Client: My target is a large polyvalent protein-associated domain-containing protein from Bacteroides, possibly just one domain, and my binder is a nanobody.

Target: MKKEQIDWQAYRKELLSSLSNERLWSLGCPSGENFHLENIADLEDEIAAIDRGDFDMILEKHEEFPELFDDCLLSDSDFPTTISNNPGEN

Starting design: QVQLVESGGGLVQVGGSLRLSCVVSGSLSSKANMGWYRQAPGKRREMVADINGDGDADYAGSVKGRFTISRDNAKKTSYLQMNNVKPEDTGVYYCRLSLSREYWGQGTQVTVSS

Structure prediction before any mutation:
């Protein structure tokens, strides 16, 4: 997956939604196994990377799961002179 | 594109049992967390059960001992076995998949009748 094909603001929005939910459910988890806290840290790291422009960190982290970005791709109508979207990827 | 499809919802009598299934399309993997969440009218969506890639599960207090979450990574499926259901279990049940970001299914209605 090339970084120029990804709508990083759309991906960031998804990370923020997940972060809000992880925070909510980490408070309701009564067990000592609170993997929501690890998820919070990971989400914060990726959001910070987007804000500083370090998109390569995110792509390297998820190199085996490029489908993570399939619904966060730029389209021709968003950027008529940019790299075209490849519809139908799953 | 990662999609989650719930099935198994419907009408169930108090004290009865129901099994929900969630199938993941795409290759998002055994490392992802899976969970079941529910929403009753006028209420916020609440966690019911979560299971991580190692198979460790956690439950809301209101369902512990009655509901069991499991996953079958070969079938890319999570299950919620609902036993001894109560009227307060009524709601729309959503499947969740999380790997950094989260994905949600469209939900399946569960209605507990007396």
């Amino acid at each position: 997956m090339k970084k120029e094909q990804i709508d990083w603001q759309a991906y960031r929005k998804e990370l923020l939604s997940s972060l809000s939910n992880e925070r909510l459910w980490s408070l309701g988890c009564p067990s000592g196994e609170n993997f929501h806290l690890e998820n919070i840290a990971d989400l914060e790291d990726e959001i910070a990377a987007i804000d500083r422009g370090d998109f390569d960190m995110i792509l390297e982290k998820h190199e085996e799961f490029p489908e993570l970005f399939d619904d966060c791709l730029l389209s021709d109508s968003d950027f008529p002179t940019t790299i075209s979207n490849n519809p139908g990827e799953n | 594109q990662v999609q989650l499809v719930e099935s198994g919802g419907g009408l169930v009598q108090v004290g009865g049992s129901l099994r929900l299934s969630c199938v993941v399309s795409g290759s998002l993997s055994s490392k992802a967390n899976m969970g079941w969440y529910r929403q009753a009218p006028g209420k916020r969506r609440e966690m019911v059960a979560d299971i991580n890639g190692d198979g460790d599960a956690d439950y809301a207090g209101s369902v512990k001992g009655r509901f069991t979450i499991s996953r079958d990574n070969a079938k890319k499926t999570s299950y919620l076995q609902m036993n001894n259901v109560k009227p307060e279990d009524t709601g729309v049940y959503y499947c969740r998949l999380s790997l950094s970001r989260e994905y949600w299914g469209q939900g399946t209605q569960v209605t507990v009748s007396s």

How does the design sit?

Consultant: All structures and binding effects here are computed, not measured. Numbering is sequential along each chain, not by an antibody scheme.

The binder's CDR3 loop lies across a largely helical, acidic surface. Its R96 pairs with target E22, S100 hydrogen-bonds to target E46 and H62, and R101 pairs with target E14 and D71. CDR1 meets target F65, E67 and L68, CDR2 meets target F35 and H36, and framework residues Y37 and W104 rest against target W25.

Client: The first round is R96N, replacing an arginine that pairs with target E22 and leans on W25. Does that push predicted affinity up or down?

Consultant: Down, so the starting design remains the incumbent, our best so far. N96 makes no lasting contact, and binder E102 loses its hydrogen bond to target N21. Asparagine probably lacks both the reach and the charge this position needs.

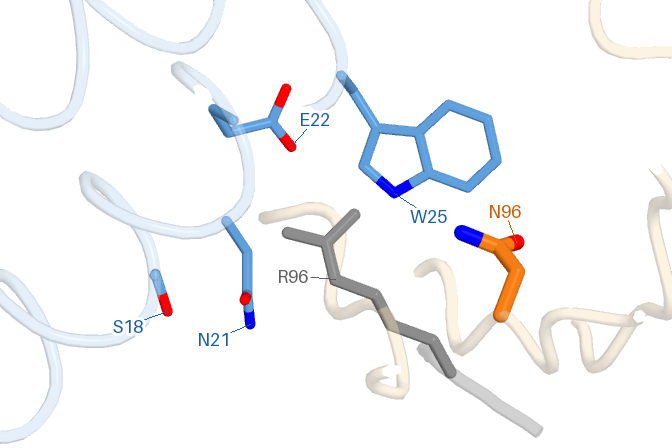
R96N beside target E22 and W25, with the old side chain gray, the new one orange and target residues blue. Only one of the repeated predictions is pictured each time, with dashes for its possible hydrogen bonds; some don't hold up in repeat predictions, and the text doesn't count them.

Client: S100N replaces the serine bonded to target E46 and H62. Should we consider it a downgrade from the incumbent?

Consultant: No, essentially a lateral move in the predictions, and it isn't kept. N100 retains both bonds, adds a backbone bond to target S18 and touches L15 and L43, while binder Y103 leaves target L68. The gains and loss may cancel.

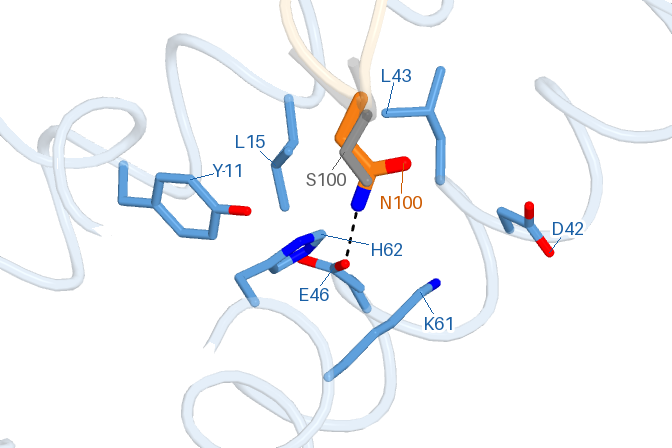
S100N among target L15, L43, E46 and H62.

Client: In L28I/N33K/E102Y, the old leucine touches target F65 and L68, the asparagine grazes F35 and N39, and the glutamate touches S18 and bonds to N21. Is this expected to enhance or reduce affinity?

Consultant: To reduce it greatly. I28 keeps target F65 but loses L68. K33 bonds to target N39 and pairs with D42. Y102 lies against target S18, E22 and W25, bonding to the S18 backbone instead of N21. The lost contacts may outweigh the new ones, but no single replacement can be blamed.

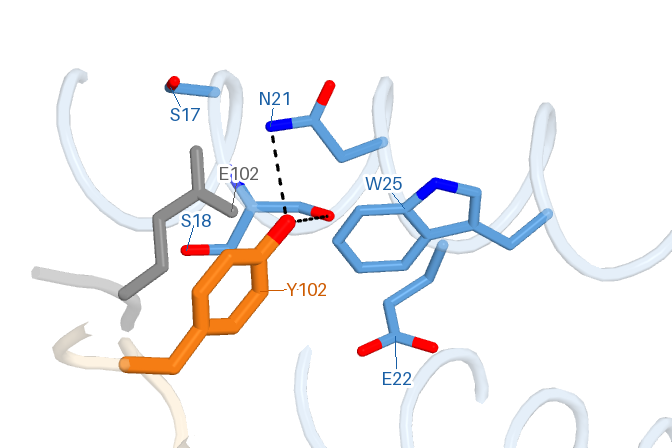
E102Y near target S18, N21, E22 and W25.

Client: E102R changes only that glutamate, beside target S18 and N21. Does affinity go up or down?

Consultant: Sharply down, as modelled. The binder cannot be placed reliably, so I can't describe new contacts. Both replacements tried here are consistent with the glutamate's bond to target N21 mattering.

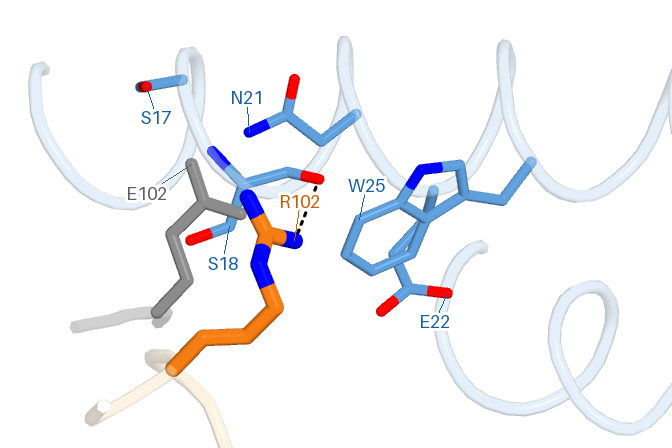
E102R with target S18, N21, E22 and W25.

Client: S98Y replaces a CDR3 serine that only brushes target E22. Should this count as a downgrade?

Consultant: No, a predicted upgrade, and it becomes the incumbent. Y98 packs against target E22 and N39, probably filling space that serine leaves empty. Binder E102 also gains a hydrogen bond to target W25, and binder Y103 shifts from target L68 to F65.

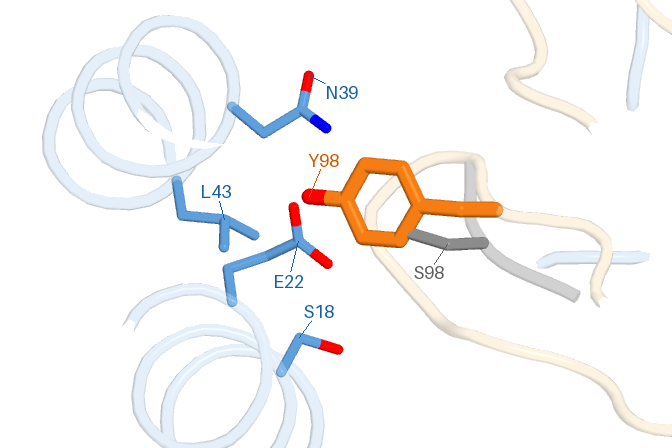
S98Y alongside target S18, E22, N39 and L43.

Client: Binder L99 now rests on target H62 and F65. Is L99K expected to be affinity-enhancing or affinity-reducing?

Consultant: Expected to be enhancing, so the incumbent now carries S98Y/L99K. K99 still touches both residues and hydrogen-bonds to target H62 and the K61 backbone, though binder Q1 loses its bond to target D70. Lysine's carbon chain likely stands in for leucine while its amine adds polar contacts.

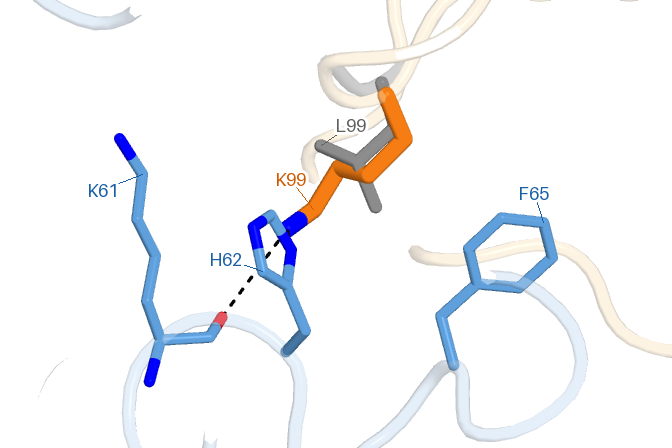
L99K beside target K61, H62 and F65.

Client: Binder R101 touches target Y11, E14 and L68, pairs with E14 and D71, and bonds to the L68 backbone. Which way does R101K push predicted affinity?

Consultant: Neither direction, it seems, so arginine stays. K101 preserves everything except the salt bridge to target E14. A long, positive side chain reaching target D71 may be enough.

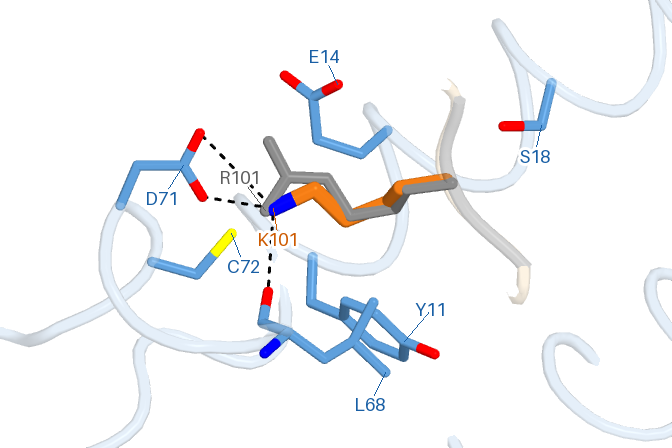
R101K among target Y11, E14, L68 and D71.

Client: R96P replaces the arginine paired with target E22. Is that a downgrade from the incumbent?

Consultant: Yes, a large predicted downgrade, with no trustworthy arrangement of the complex. Proline cannot form the salt bridge, and its ring may also distort the base of CDR3.

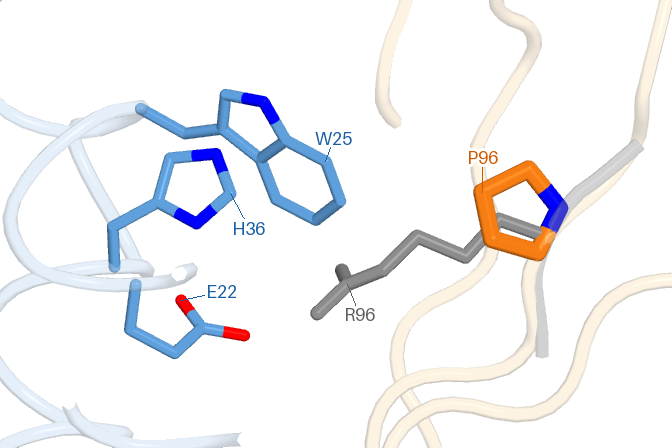
R96P with target E22, W25 and H36.

Client: I51V shortens a CDR2 residue that hardly meets target F35. Should we expect enhanced or reduced affinity?

Consultant: Neither is expected, and the incumbent stands. V51 is just as marginal to target F35, so the missing methyl group probably matters little to the interface.

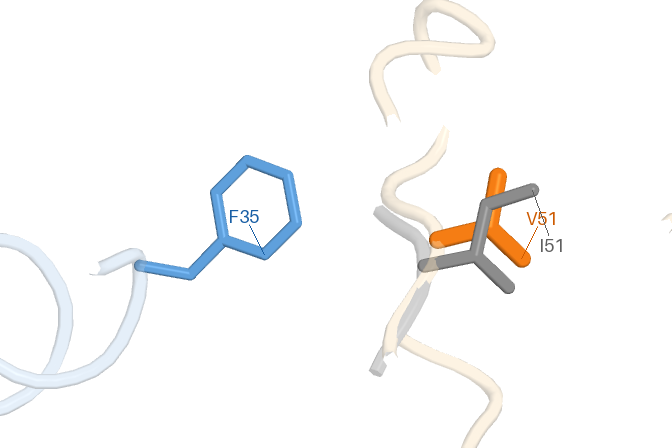
I51V near target F35.

Client: Binder D50 touches target F35 and hydrogen-bonds to H36. Does D50E move affinity up or down?

Consultant: Neither, by prediction, so it isn't adopted. E50 keeps target F35 but loses the H36 bond. Binder N33 and D58 also shed contacts, while binder Q1 regains target D70. The bond to target H36 appears dispensable.

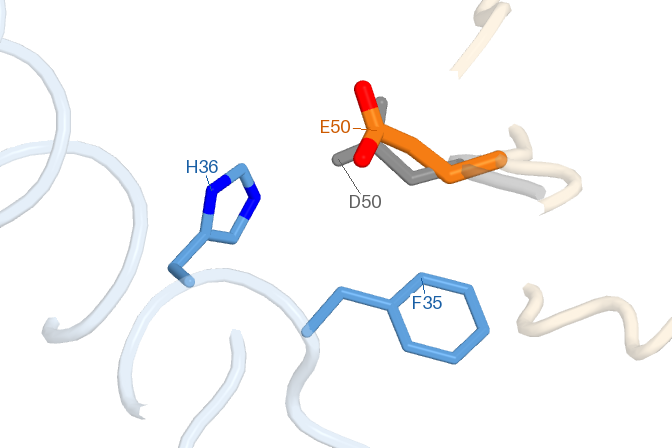
D50E beside target F35 and H36.

Client: Binder S100 bonds to target E46 and H62, and now through its backbone to target S18. Would S100R be a downgrade?

Consultant: Yes, a steep one in the predictions. R100 forms salt bridges with target D42 and E46, but sits near the positive target K61, and binder K99 loses its bonds to target K61 and H62. Crowding and repulsion plausibly cost more than the new pairs return.

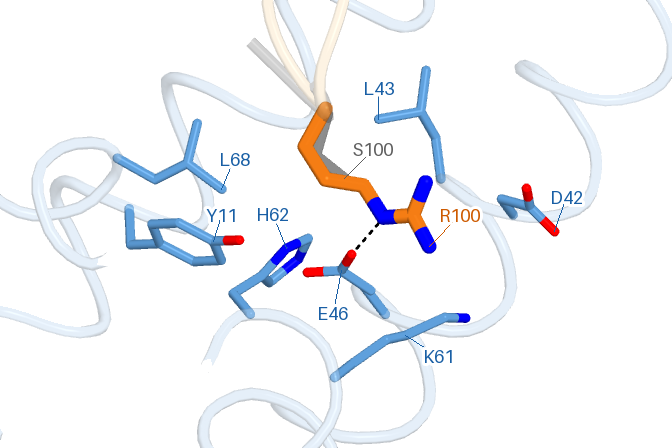
S100R among target D42, E46, K61, H62 and L68.

Client: And S100Y, replacing the same serine with the same bonds: enhancing or reducing?

Consultant: Expected to be strongly reducing. Y100 keeps the backbone bond and presses against target D42, E46 and H62, but no longer hydrogen-bonds to the latter two. Asparagine preserves those bonds and is tolerated, so this site seems to suit a small polar residue.

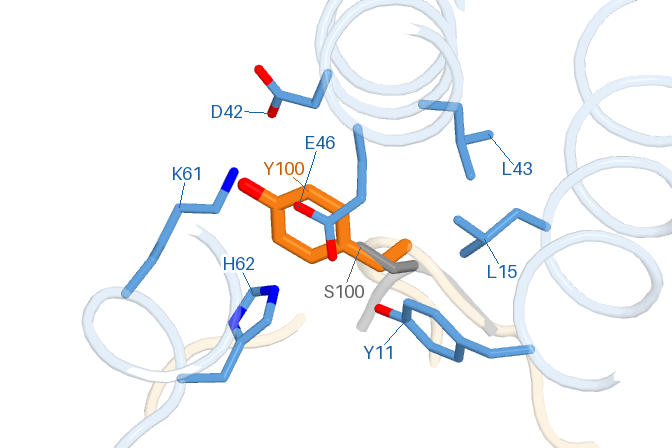
S100Y among target D42, E46 and H62.

Client: In D58Y/Y59I/Y103F, binder D58 touches target C29, F35 and the like-charged E33, binder Y59 skims target P30, and binder Y103 rests on target F65. Up or down?

Consultant: Far down in predicted affinity. Y58 meets target S31, G32 and F35, but neither I59 nor F103 holds a stable contact. Losing packing on target F65 may contribute, though this round can't separate the three replacements.

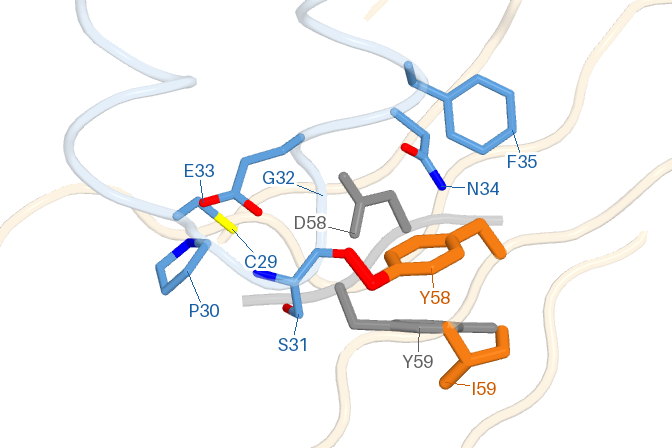
D58Y and Y59I along the target stretch from C29 to F35.

Client: R96Y puts a ring in place of the arginine paired with target E22. Should that be considered a downgrade?

Consultant: Yes, a major one, as computed. Y96 only grazes target E22 and H36, and contacts shift elsewhere, with binder K99 losing its bond to target K61. Asparagine, proline and tyrosine all fare worse here, which points to the salt bridge.

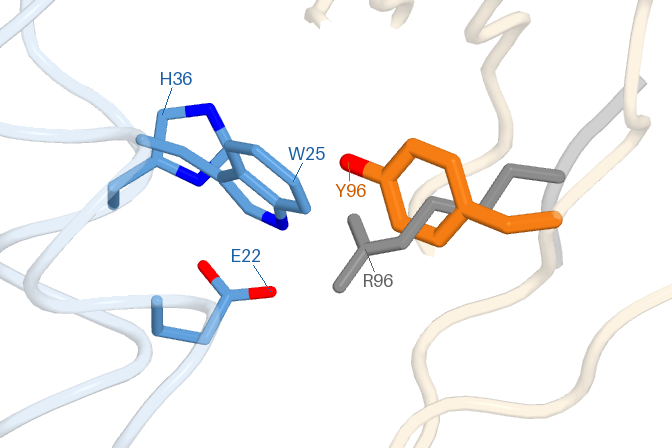
R96Y near target E22, W25 and H36.

Client: R101H replaces the arginine that bridges target E14 and D71 and bonds to the L68 backbone. Is it expected to enhance or reduce affinity?

Consultant: To reduce it greatly. H101 still touches target Y11, E14 and L68 and hydrogen-bonds to E14, but both salt bridges and the backbone bond disappear. Histidine is shorter than lysine and mostly neutral, which probably explains why lysine substitutes and it doesn't.

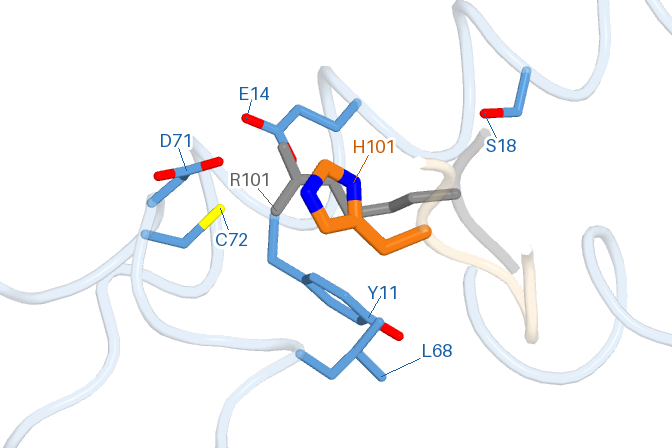
R101H among target Y11, E14, L68 and D71.

Client: Binder N52, in CDR2, lies against target F35. Does N52Y push affinity up or down?

Consultant: Down, by prediction. Y52 still touches target F35, but binder N33 and D50 lose their hold on it, and N33 loses its bond to target N39. The larger ring may displace its neighbours.

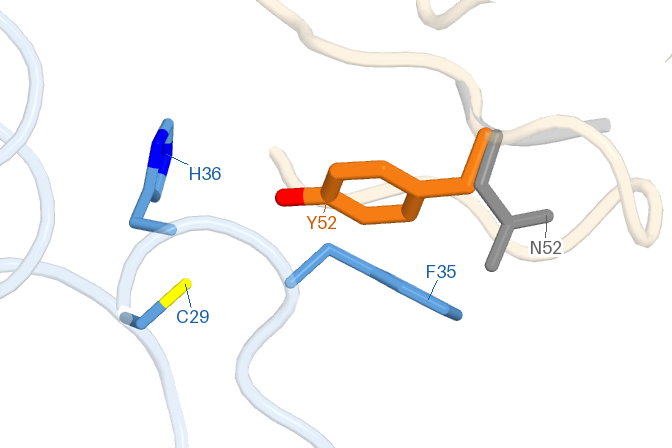
N52Y near target C29, F35 and H36, with the old binder laid onto the new pose.

Client: In K31R/N33R/L97M, binder K31 has no stable contact, binder N33 touches target F35 and bonds to N39, and binder L97 scarcely reaches target F65. Is this variant a downgrade?

Consultant: No, a predicted upgrade, and the new incumbent. In CDR1, R31 brushes target E64, and R33 keeps target F35 without the N39 bond. In CDR3, M97 settles against target F65. That packing may help, but binder M47, D50 and N52 each lose a contact, so the contacts don't fully explain the gain, and no replacement earns the credit alone.

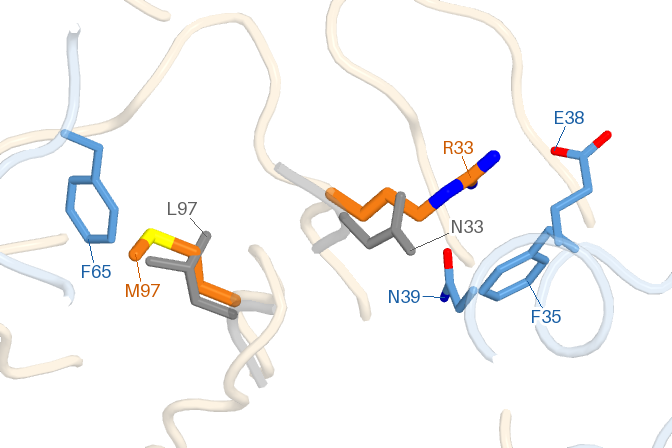
N33R and L97M with target F35, E38, N39 and F65.

Client: Which design is best overall?

Consultant: The one carrying K31R/N33R/L97M/S98Y/L99K. It is predicted to bind far better than the start, with a confidently modelled interface.

Final design: QVQLVESGGGLVQVGGSLRLSCVVSGSLSSRARMGWYRQAPGKRREMVADINGDGDADYAGSVKGRFTISRDNAKKTSYLQMNNVKPEDTGVYYCRMYKSREYWGQGTQVTVSS

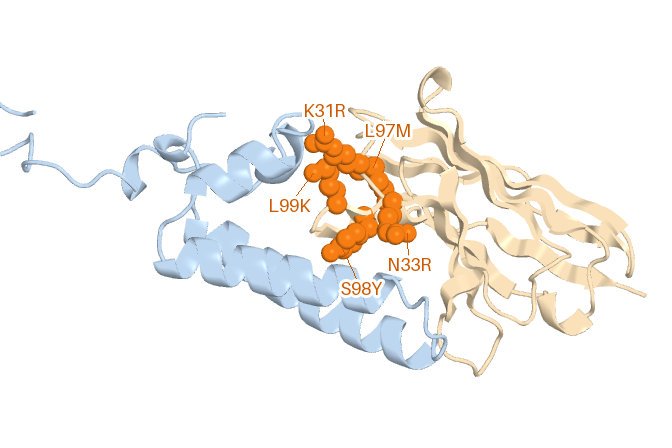
The final complex, with the target pale blue, the binder pale orange and side chains that differ from the start as orange spheres.

Client: What does this target want from a binder?

Consultant: The predictions favor an interface carried by CDR3. They favor arginine at binder position 96 for target E22, and arginine or lysine at 101 for target D71 and the L68 backbone. Position 100 suits a small polar residue bonding to target E46 and H62, and 102 does best as glutamate beside target N21. Tyrosine is preferred at 98, against target E22 and N39, and lysine at 99, where it both packs and hydrogen-bonds around target K61, H62 and F65. Around these, the best design keeps target W25, F35 and F65 covered, while conservative replacements at binder 50 and 51 make little difference.

The predictions argue against removing the positive charge at binder 96 or 101, putting bulky residues at 100 or tyrosine at 52, and reversing the charge at 102. Even on this acidic surface, extra positive charge seems useful only where it fits without disturbing the neighbouring CDR3 bonds.